Designing a minibinder for a DUF6471 domain-containing protein

The site on this DUF6471 domain-containing protein from Burkholderiaceae posed a problem of mixed chemistry. Its helices and loops placed acidic and basic side chains among aromatic and aliphatic ones, so a binder had to cover nonpolar surface without stranding charges away from water. Every structure and effect on binding described here was a computed estimate, not a measurement.

Target sequence: MSARFQVKSTMTVDASWTRLASRAARVVLARQDMSYPQLAGELAKLGVPESARAVEAKVIRGTFRFSFFLQTLVASQAECPSRWVDVFSSPDTWEARATRVLAIELAGQPWLDWRMLSNRLEEIGVSIAVDSLQSQIDSGSFLTTLFLQCATVCHFDSILRFLDISSLNEAALAGSSIP

Starting binder, 74 residues: GRLWRLVARREIFEQRVAFYAFLRAAEGGDEAAARIARELYDRLMALLDEAERRGLVPSEEAEGMRDYLREKMN

Predicted starting complex, target first:
């Protein structure tokens, strides 16, 4: 038996999104020919001390914060969208960098406020209160899965270098609560 | 229902990206690009009106997007 199924449908939606987050990180590592011990070493140079085993587990589970995904890009010297480059050039916390990257992507649709974003997320089965959504984004504590969900409902091209649009749409449609 | 909302929003997004590309070329003095940008703007407004009428884009979002696109044309 290769997988256990939970009785709650939200667990299934979360599993689809965590697989995509894991895939995005693994695509980055594969392109850079980077092993988990090498990634752990480079992360330590960035002030992010984690064992290779802990790093591997985090990448495989796909439950990591978006700040960790950004650390992975920088540690592996992966190409990133040109719009993100200035985020890494100033002294900032990784959480603040995560907030700024998402803000850069959302700036392409400046008419969207937190309530509109929350409504779009609800359409793909992501239930998050407006205040919680704002708090997670403002603190930079949001998971990579939330970034991918925002990228799907707001059409961030930046993510397409890591994941196919069809995979994102499939996860969104599987979780949709709208008839 | 839900597929149509994702498709409609993607179509509007893609047309908006095309509009910005031609608007940018028009800012560089390309008169043909300026005409294309105006045509894409008109098409975007029509797509947005239709998507709103069909309930594929909420009225609040449609209003905000219209205001933004008008600003870009000025």
């Amino acid at each position: 038996m290769s997988a256990r199924f939970q009785v709650k449908s939200t667990m299934t939606v979360d599993a689809s999104w965590t697989r995509l987050a894991s895939r995005a990180a693994r695509v980055v590592l594969a392109r850079q020919d980077m092993s988990y011990p090498q990634l752990a070493g480079e992360l330590a140079k960035l002030g992010v001390p984690e064992s290779a085993r802990a790093v591997e587990a985090k990448v495989i589970r796909g439950t990591f914060r978006f700040s960790f995904f950004l650390q992975t890009l920088v540690a592996s010297q992966a190409e990133c969208p040109s719009r993100w480059v200035d985020v890494f050039s100033s002294p900032d916390t990784w959480e603040a960098r995560a907030t700024r990257v998402l803000a850069i992507e959302l700036a392409g649709q400046p008419w969207l406020d937190w309530r509109m974003l929350s409504n779009r997320l609800e359409e793909i089965g992501v239930s998050i209160a407006v205040d919680s959504l704002q708090s997670q984004i403002d603190s930079g504590s949001f998971l990579t899965t939330l970034f991918l969900q925002c990228a799907t409902v707001c059409h961030f091209d930046s993510i397409l270098r890591f994941l196919d649009i069809s995979s994102l749409n499939e996860a969104a449609l599987a979780g949709s609560s709208i008839p | 229902g839900r597929l149509w909302r994702l498709v409609a929003r993607r179509e509007i997004f893609e047309q908006r990206v095309a509009f910005y590309a031609f608007l940018r070329a028009a800012e560089g003095g390309d008169e043909a690009a300026a005409r294309i940008a105006r045509e894409l703007y008109d098409r975007l407004m029509a797509l947005l009106d239709e998507a709103e009428r069909r309930g594929l884009v909420p009225s609040e979002e449609a209003e905000g997007m219209r205001d933004y696109l008008r600003e870009k044309m000025n």

The binder met the target with its first and third helices. Each mutant was made from, and compared with, the best design up to that point, called the parent.

1. When Arg16 was changed to Gly, predicted binding went up. In helix 1, the arginine had hydrogen-bonded to the backbone of target Gly108 and rested against target Trp111, whereas glycine made no lasting contact. Elsewhere, binder Arg10 gained a backbone hydrogen bond with target His155, and binder Glu61 packed against target Arg120. Removing a long side chain may have let the rest of the interface settle. This mutant became the parent.

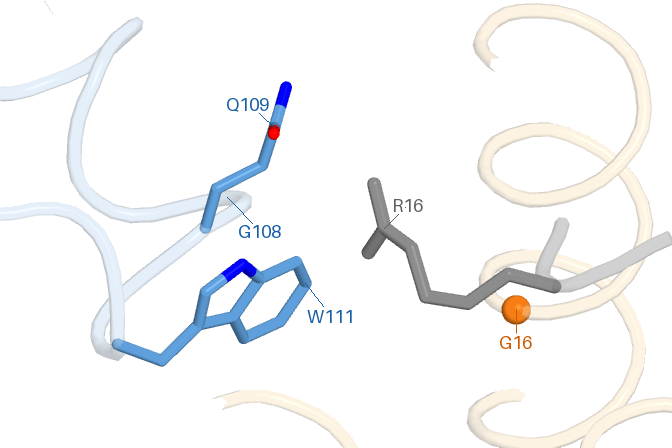
Arg16 to Gly near target Gly108, Gln109 and Trp111, with the old side chain gray, the new one orange and target residues blue. The close-ups each come from a single predicted structure, whose polar contacts are dashed; the discussion ignores those that don't recur across predictions.

2. With the parent as the baseline, Glu61 to Lys greatly lowered predicted affinity. The glutamate, in helix 3, had lain against target Met116 and formed a salt bridge with target Arg120. With lysine there, the binder could not be placed reliably. The likely cause was an attraction turned into a repulsion between positive charges. Glu61 was kept.

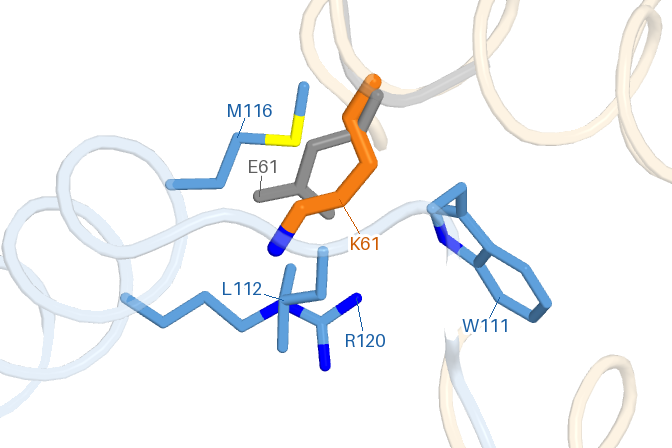
Glu61 to Lys, overlaid on the parent's pose, with target Trp111, Leu112, Met116 and Arg120.

3. Think of Trp4 to Glu as a large upgrade to predicted binding. Neither side chain at this helix 1 position touched the target steadily, so direct contacts did not explain the gain. Nearby, however, binder Arg2 acquired hydrogen bonds to the backbone of target Ala172 and Gly175, and binder Leu6 met target Val153. Glutamate generally suits the first turn of a helix and may have helped seat this end. The substitution was carried forward.

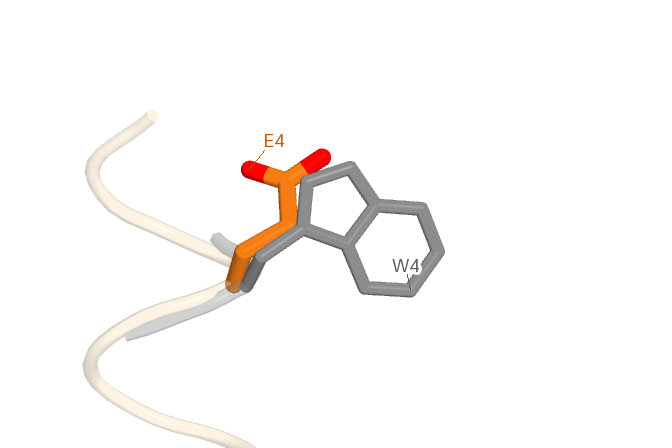
Trp4 to Glu, with no target residue near enough to be drawn.

4. Tyr68 to Ser in the binder greatly weakened modelled binding. The tyrosine, in helix 3, had covered both Pro110 and Trp111 in a target loop, while serine reached only Trp111. Binder Glu61 also lost touch with that tryptophan, although binder Arg2 gained packing against target Glu123. Aromatic rings stack well on proline, and a small polar side chain probably left this patch poorly covered. Tyr68 stayed.

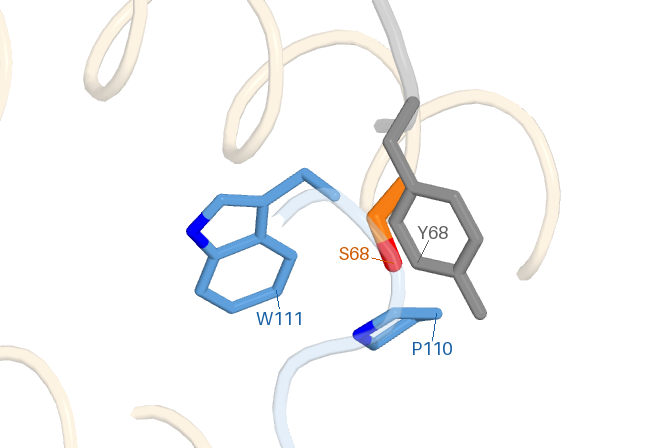
Tyr68 to Ser beside target Pro110 and Trp111.

5. For the mutant combining Arg10 to Tyr, Ala33 to Asp and Glu61 to Asp, predicted binding deteriorated sharply, and no dependable complex emerged. In the parent, Arg10 of helix 1 had engaged target His155 and Ile165, and Glu61 had paired with target Arg120. Ala33, in helix 2, had made no steady contact. The two interface substitutions were the likelier causes, but their effects could not be separated. None was retained.

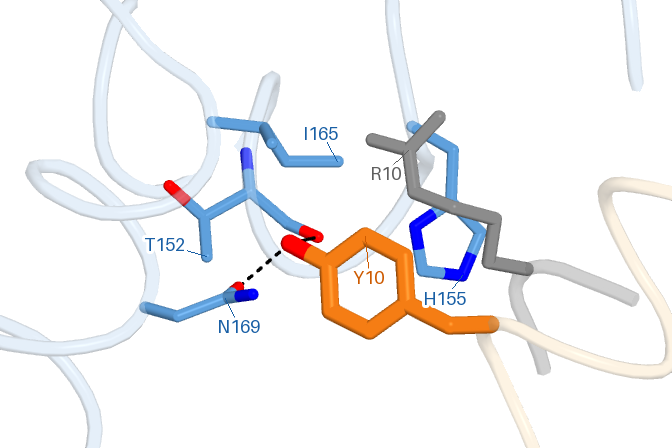
Arg10 to Tyr among target Thr152, His155, Ile165 and Asn169.

6. The prediction for Arg9 to His, Phe13 to His and Met65 to Asp was severely impaired binding, with no well-defined bound arrangement. In helix 1, Arg9 had formed a salt bridge with target Glu123, and Phe13 had rested on target Gln109 and His155. Met65, in helix 3, had touched target Trp111. A short, mostly neutral histidine may have failed to replace the salt bridge, and aspartate may have been costly beside the tryptophan ring. The parent stood.

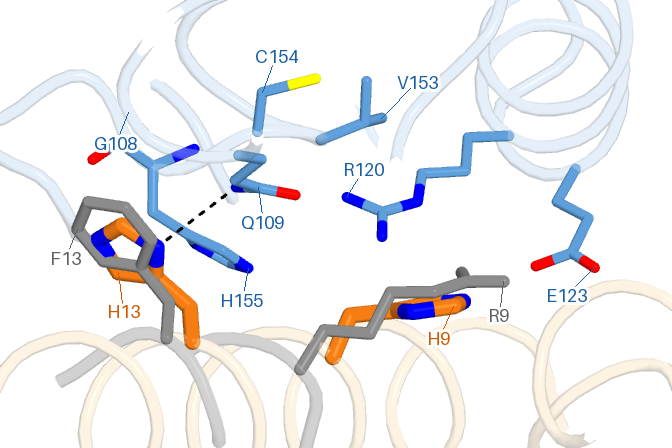
Phe13 to His and Arg9 to His, with target Gln109, Arg120, Glu123 and His155.

7. When Arg10 to Lys, Phe13 to Leu and Tyr68 to Ile were combined, computed binding went far down. Each new side chain did only part of the old job. Lys10 still touched target His155 but lost the backbone hydrogen bond and the contact with target Ile165. Leu13 kept only target Gln109, and Ile68 kept target Pro110 without Trp111. New contacts from binder Leu6 to target Thr152 and His155 apparently did not compensate, and the mutant was dropped.

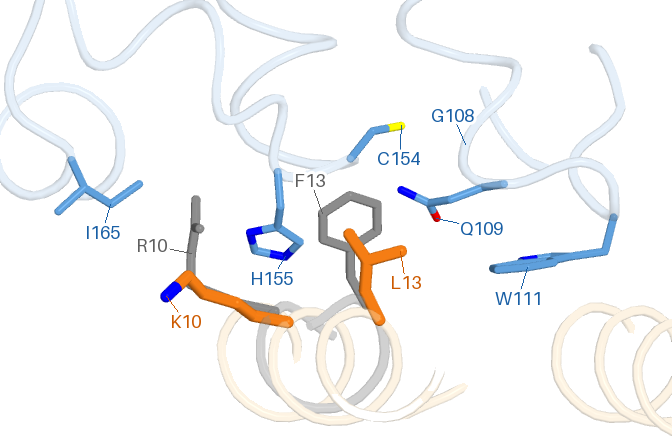
Phe13 to Leu and Arg10 to Lys, with target Gln109, Trp111, His155 and Ile165.

8. Relative to the parent, Phe13 to His kept predicted affinity near baseline. Histidine preserved the packing against target His155 and gave up that against target Gln109, which therefore seemed dispensable. This also suggested that mutant 6 had suffered from its other substitutions, or from the combination. With no clear gain, Phe13 remained.

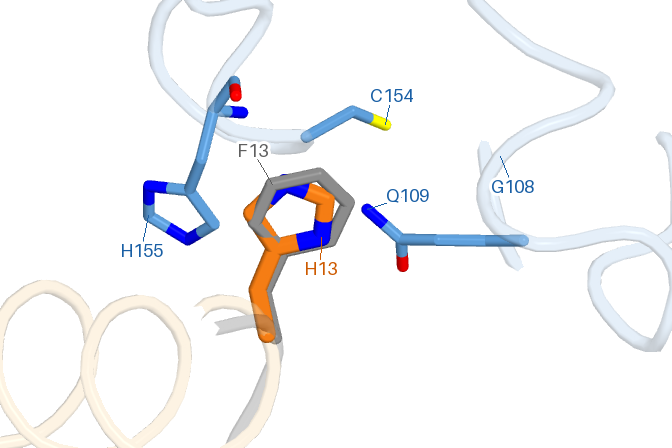
Phe13 to His near target Gly108, Gln109, Cys154 and His155.

9. Arg2 to Gln, Arg10 to Tyr and Glu61 to Asn together amounted to a large downgrade in predicted binding, leaving the binder's position uncertain. Arg2, at the start of helix 1, had hydrogen-bonded to target Ser177 and to the backbone of target Glu123, Ala172 and Gly175. Arg10 had held target His155, and neutral asparagine could not reproduce the salt bridge from Glu61 to target Arg120. With separate regions altered at once, no single substitution could be blamed. All were discarded.

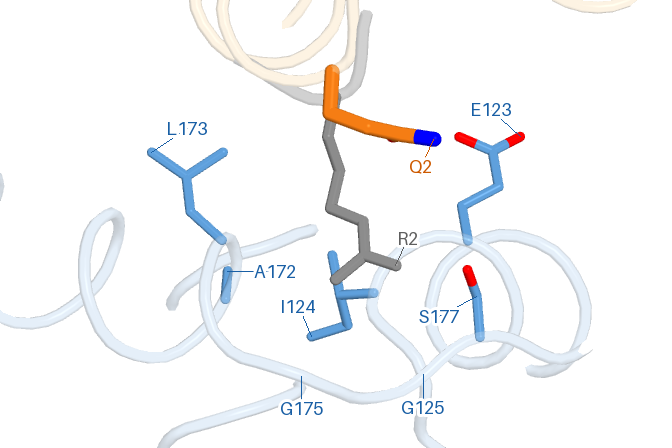
Arg2 to Gln, superimposed on the parent's pose, with target Glu123, Ile124, Ala172, Gly175 and Ser177.

10. Arg10 to Gly, Glu60 to Asp and Glu61 to Asp in the binder weakened predicted binding severely, and no trustworthy pose was found. The two glutamates of helix 3 had paired with target Arg115 and Arg120, respectively. Aspartate keeps the charge but is one methylene shorter, which may have strained those pairs, while glycine removed the side chain that had lain on target His155 and Ile165. The parent was unchanged.

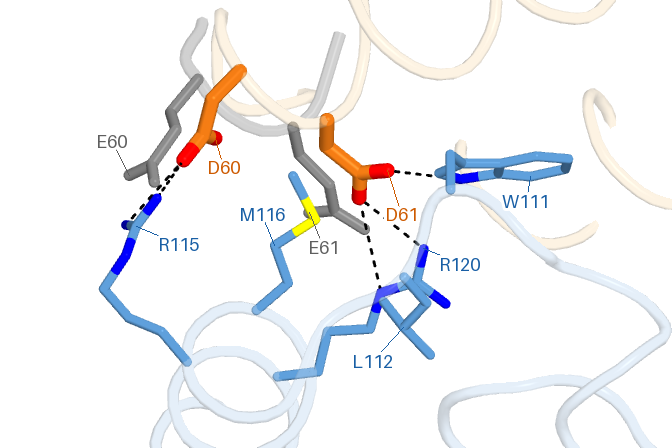
Glu61 to Asp and Glu60 to Asp, with target Trp111, Arg115, Met116 and Arg120.

11. For the mutant carrying Arg2 to Lys, Leu3 to Tyr and Glu61 to Asn, binding was expected to deteriorate greatly. The complex could not be modelled with confidence. Lysine offers fewer hydrogen bond donors than arginine, and tyrosine may have been too bulky where Leu3 had met target Leu173. The loss of the charge facing target Arg120, shared with mutant 9, was another plausible cause. Nothing was carried forward.

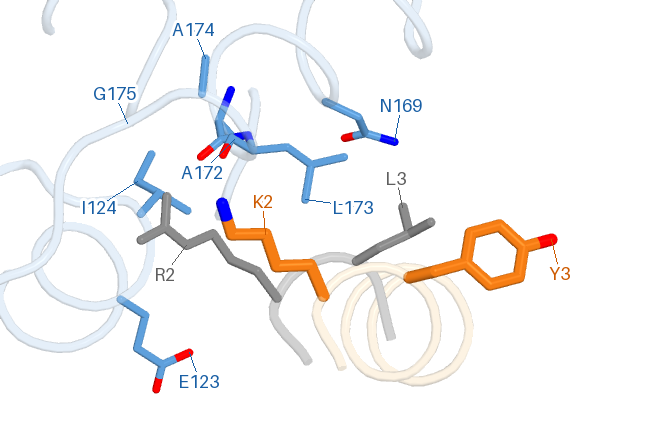
Arg2 to Lys and Leu3 to Tyr, laid over the parent's pose, with target Glu123, Ile124, Asn169 and Leu173.

12. The computed result for Phe13 to Leu was essentially unaltered binding. Leucine maintained the contacts with target Gln109 and His155 and also reached target Trp111. Among several accompanying shifts, binder Leu6 moved from target Val153 to Thr152. Position 13 evidently did not require an aromatic ring, so this substitution alone was unlikely to explain mutant 7. The parent kept Phe13.

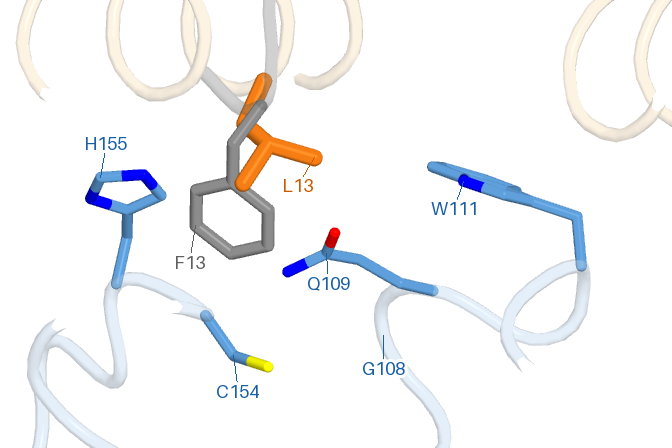
Phe13 to Leu near target Gln109, Trp111 and His155.

13. With Arg9 to Tyr, Glu60 to Ile and Glu61 to Asp, predicted binding fell steeply, and the binder had no convincing placement. The original residues had formed salt bridges with target Glu123, Arg115 and Arg120, respectively. Removing two charges and shortening the side chain bearing the third probably loosened both contacting helices, though each substitution's share was unknown. The mutant was set aside.

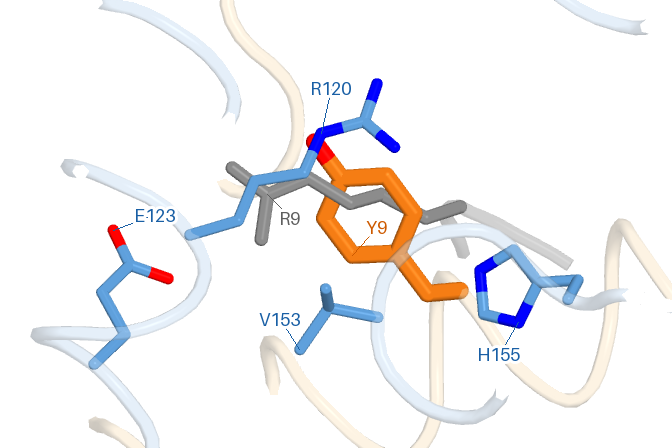
Arg9 to Tyr with target Arg120, Glu123, Val153 and His155.

14. Against the parent, Arg5 to Asp lowered predicted affinity by a wide margin. This helix 1 arginine had formed a salt bridge with target Glu123, and the mutant yielded no reliable complex. Aspartate presumably set one carboxylate against another. As in mutant 2, reversing a single paired charge was enough to disrupt the modelled interface. Arg5 was retained.

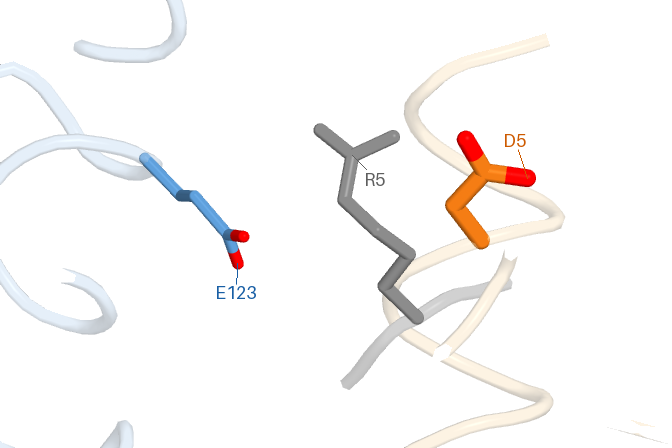
Arg5 to Asp beside target Glu123.

15. Think of Met65 to Gln as a neutral substitution for predicted binding. Glutamine lay against target Trp111, as methionine had. Both side chains are uncharged, flexible and similar in length, so the contact seemed to depend more on reach than on strong hydrophobicity. The parent did not change.

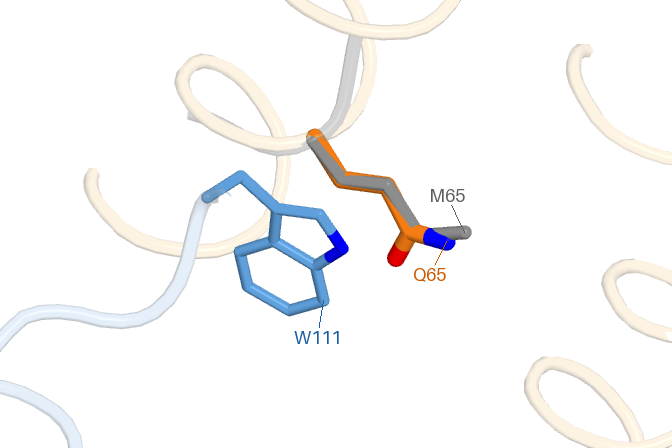
Met65 to Gln beside target Trp111.

16. Arg2 to Gln, Gly64 to Leu and Met65 to Gln in the binder strengthened predicted binding. Gly64, in helix 3, had only grazed target Trp111, whereas leucine packed against it alongside Gln65. Gln2 gave up the arginine's hydrogen bonds but lay against target Ile124, Leu173 and Ser176. Binder Tyr20 now met target Pro110, Phe13 reached target Gly108, and Leu6 traded target Val153 for Asn169. Leucine may have helped by covering the tryptophan and stabilizing the helix, but it was never tested alone. This mutant became the parent.

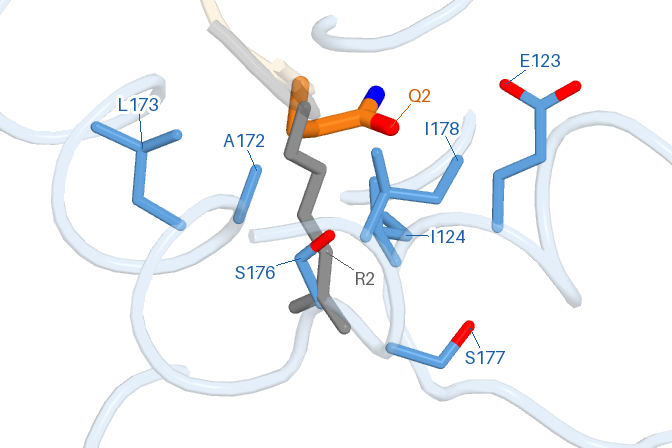
Arg2 to Gln with target Ile124, Leu173, Ser176 and their neighbors.

17. For the Glu61 to Asp mutant, predicted binding deteriorated. Aspartate kept the salt bridge with target Arg120 and the contact with target Met116 but no longer reached target Trp111. Binder Leu64 gained a contact with Met116, while Arg5 lost its salt bridge with target Glu123 and Arg9 drew away from target Arg120. The shorter side chain may have held its ion pair at the cost of shifting the binder. Glu61 was kept.

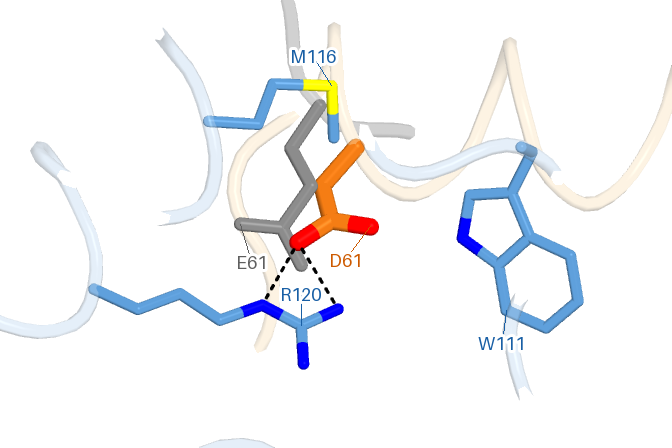
Glu61 to Asp with target Trp111, Met116 and Arg120.

The best design overall was mutant 16, predicted to bind far better than the starting binder. It carried Arg2 to Gln, Trp4 to Glu, Arg16 to Gly, Gly64 to Leu and Met65 to Gln.

Final sequence: GQLERLVARREIFEQGVAFYAFLRAAEGGDEAAARIARELYDRLMALLDEAERRGLVPSEEAELQRDYLREKMN

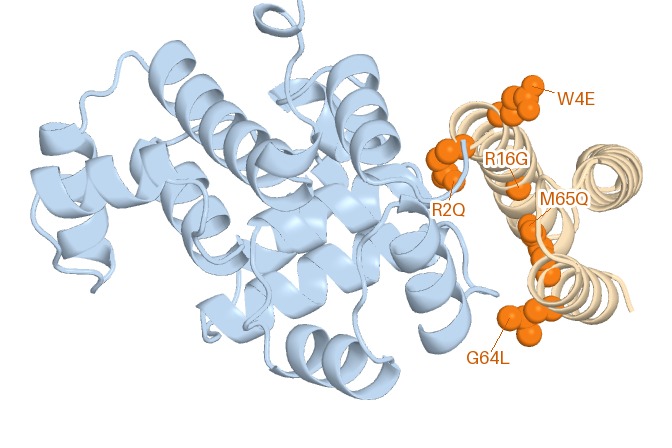
The whole final complex, with the target pale blue, the binder pale orange and side chains that differ from the start as orange spheres.

The predictions favored a binder with complementary charges on both contacting helices. On helix 1, Arg5 and Arg9 paired with target Glu123, while Arg10 engaged target His155, Asp157 and Ile165. On helix 3, Glu60 and Glu61 paired with target Arg115 and Arg120. The evidence was clearest for arginine at position 5 and glutamate at 61, where length mattered as well as charge. Positions 9, 10 and 60 were changed only in combinations.

The predictions also favored covering target Pro110 and Trp111, with tyrosine at binder position 68, a long uncharged side chain at 65 and, less certainly, leucine at 64. Position 13 accepted phenylalanine, histidine or leucine against target His155. Glutamate was preferred to tryptophan at position 4, and glycine to arginine at 16, although neither preferred residue touched the target steadily. The changes to avoid, by these predictions, were reversing the charge at 5 or 61, shortening Glu61, putting a small polar residue at 68 and disturbing several charged contacts at once.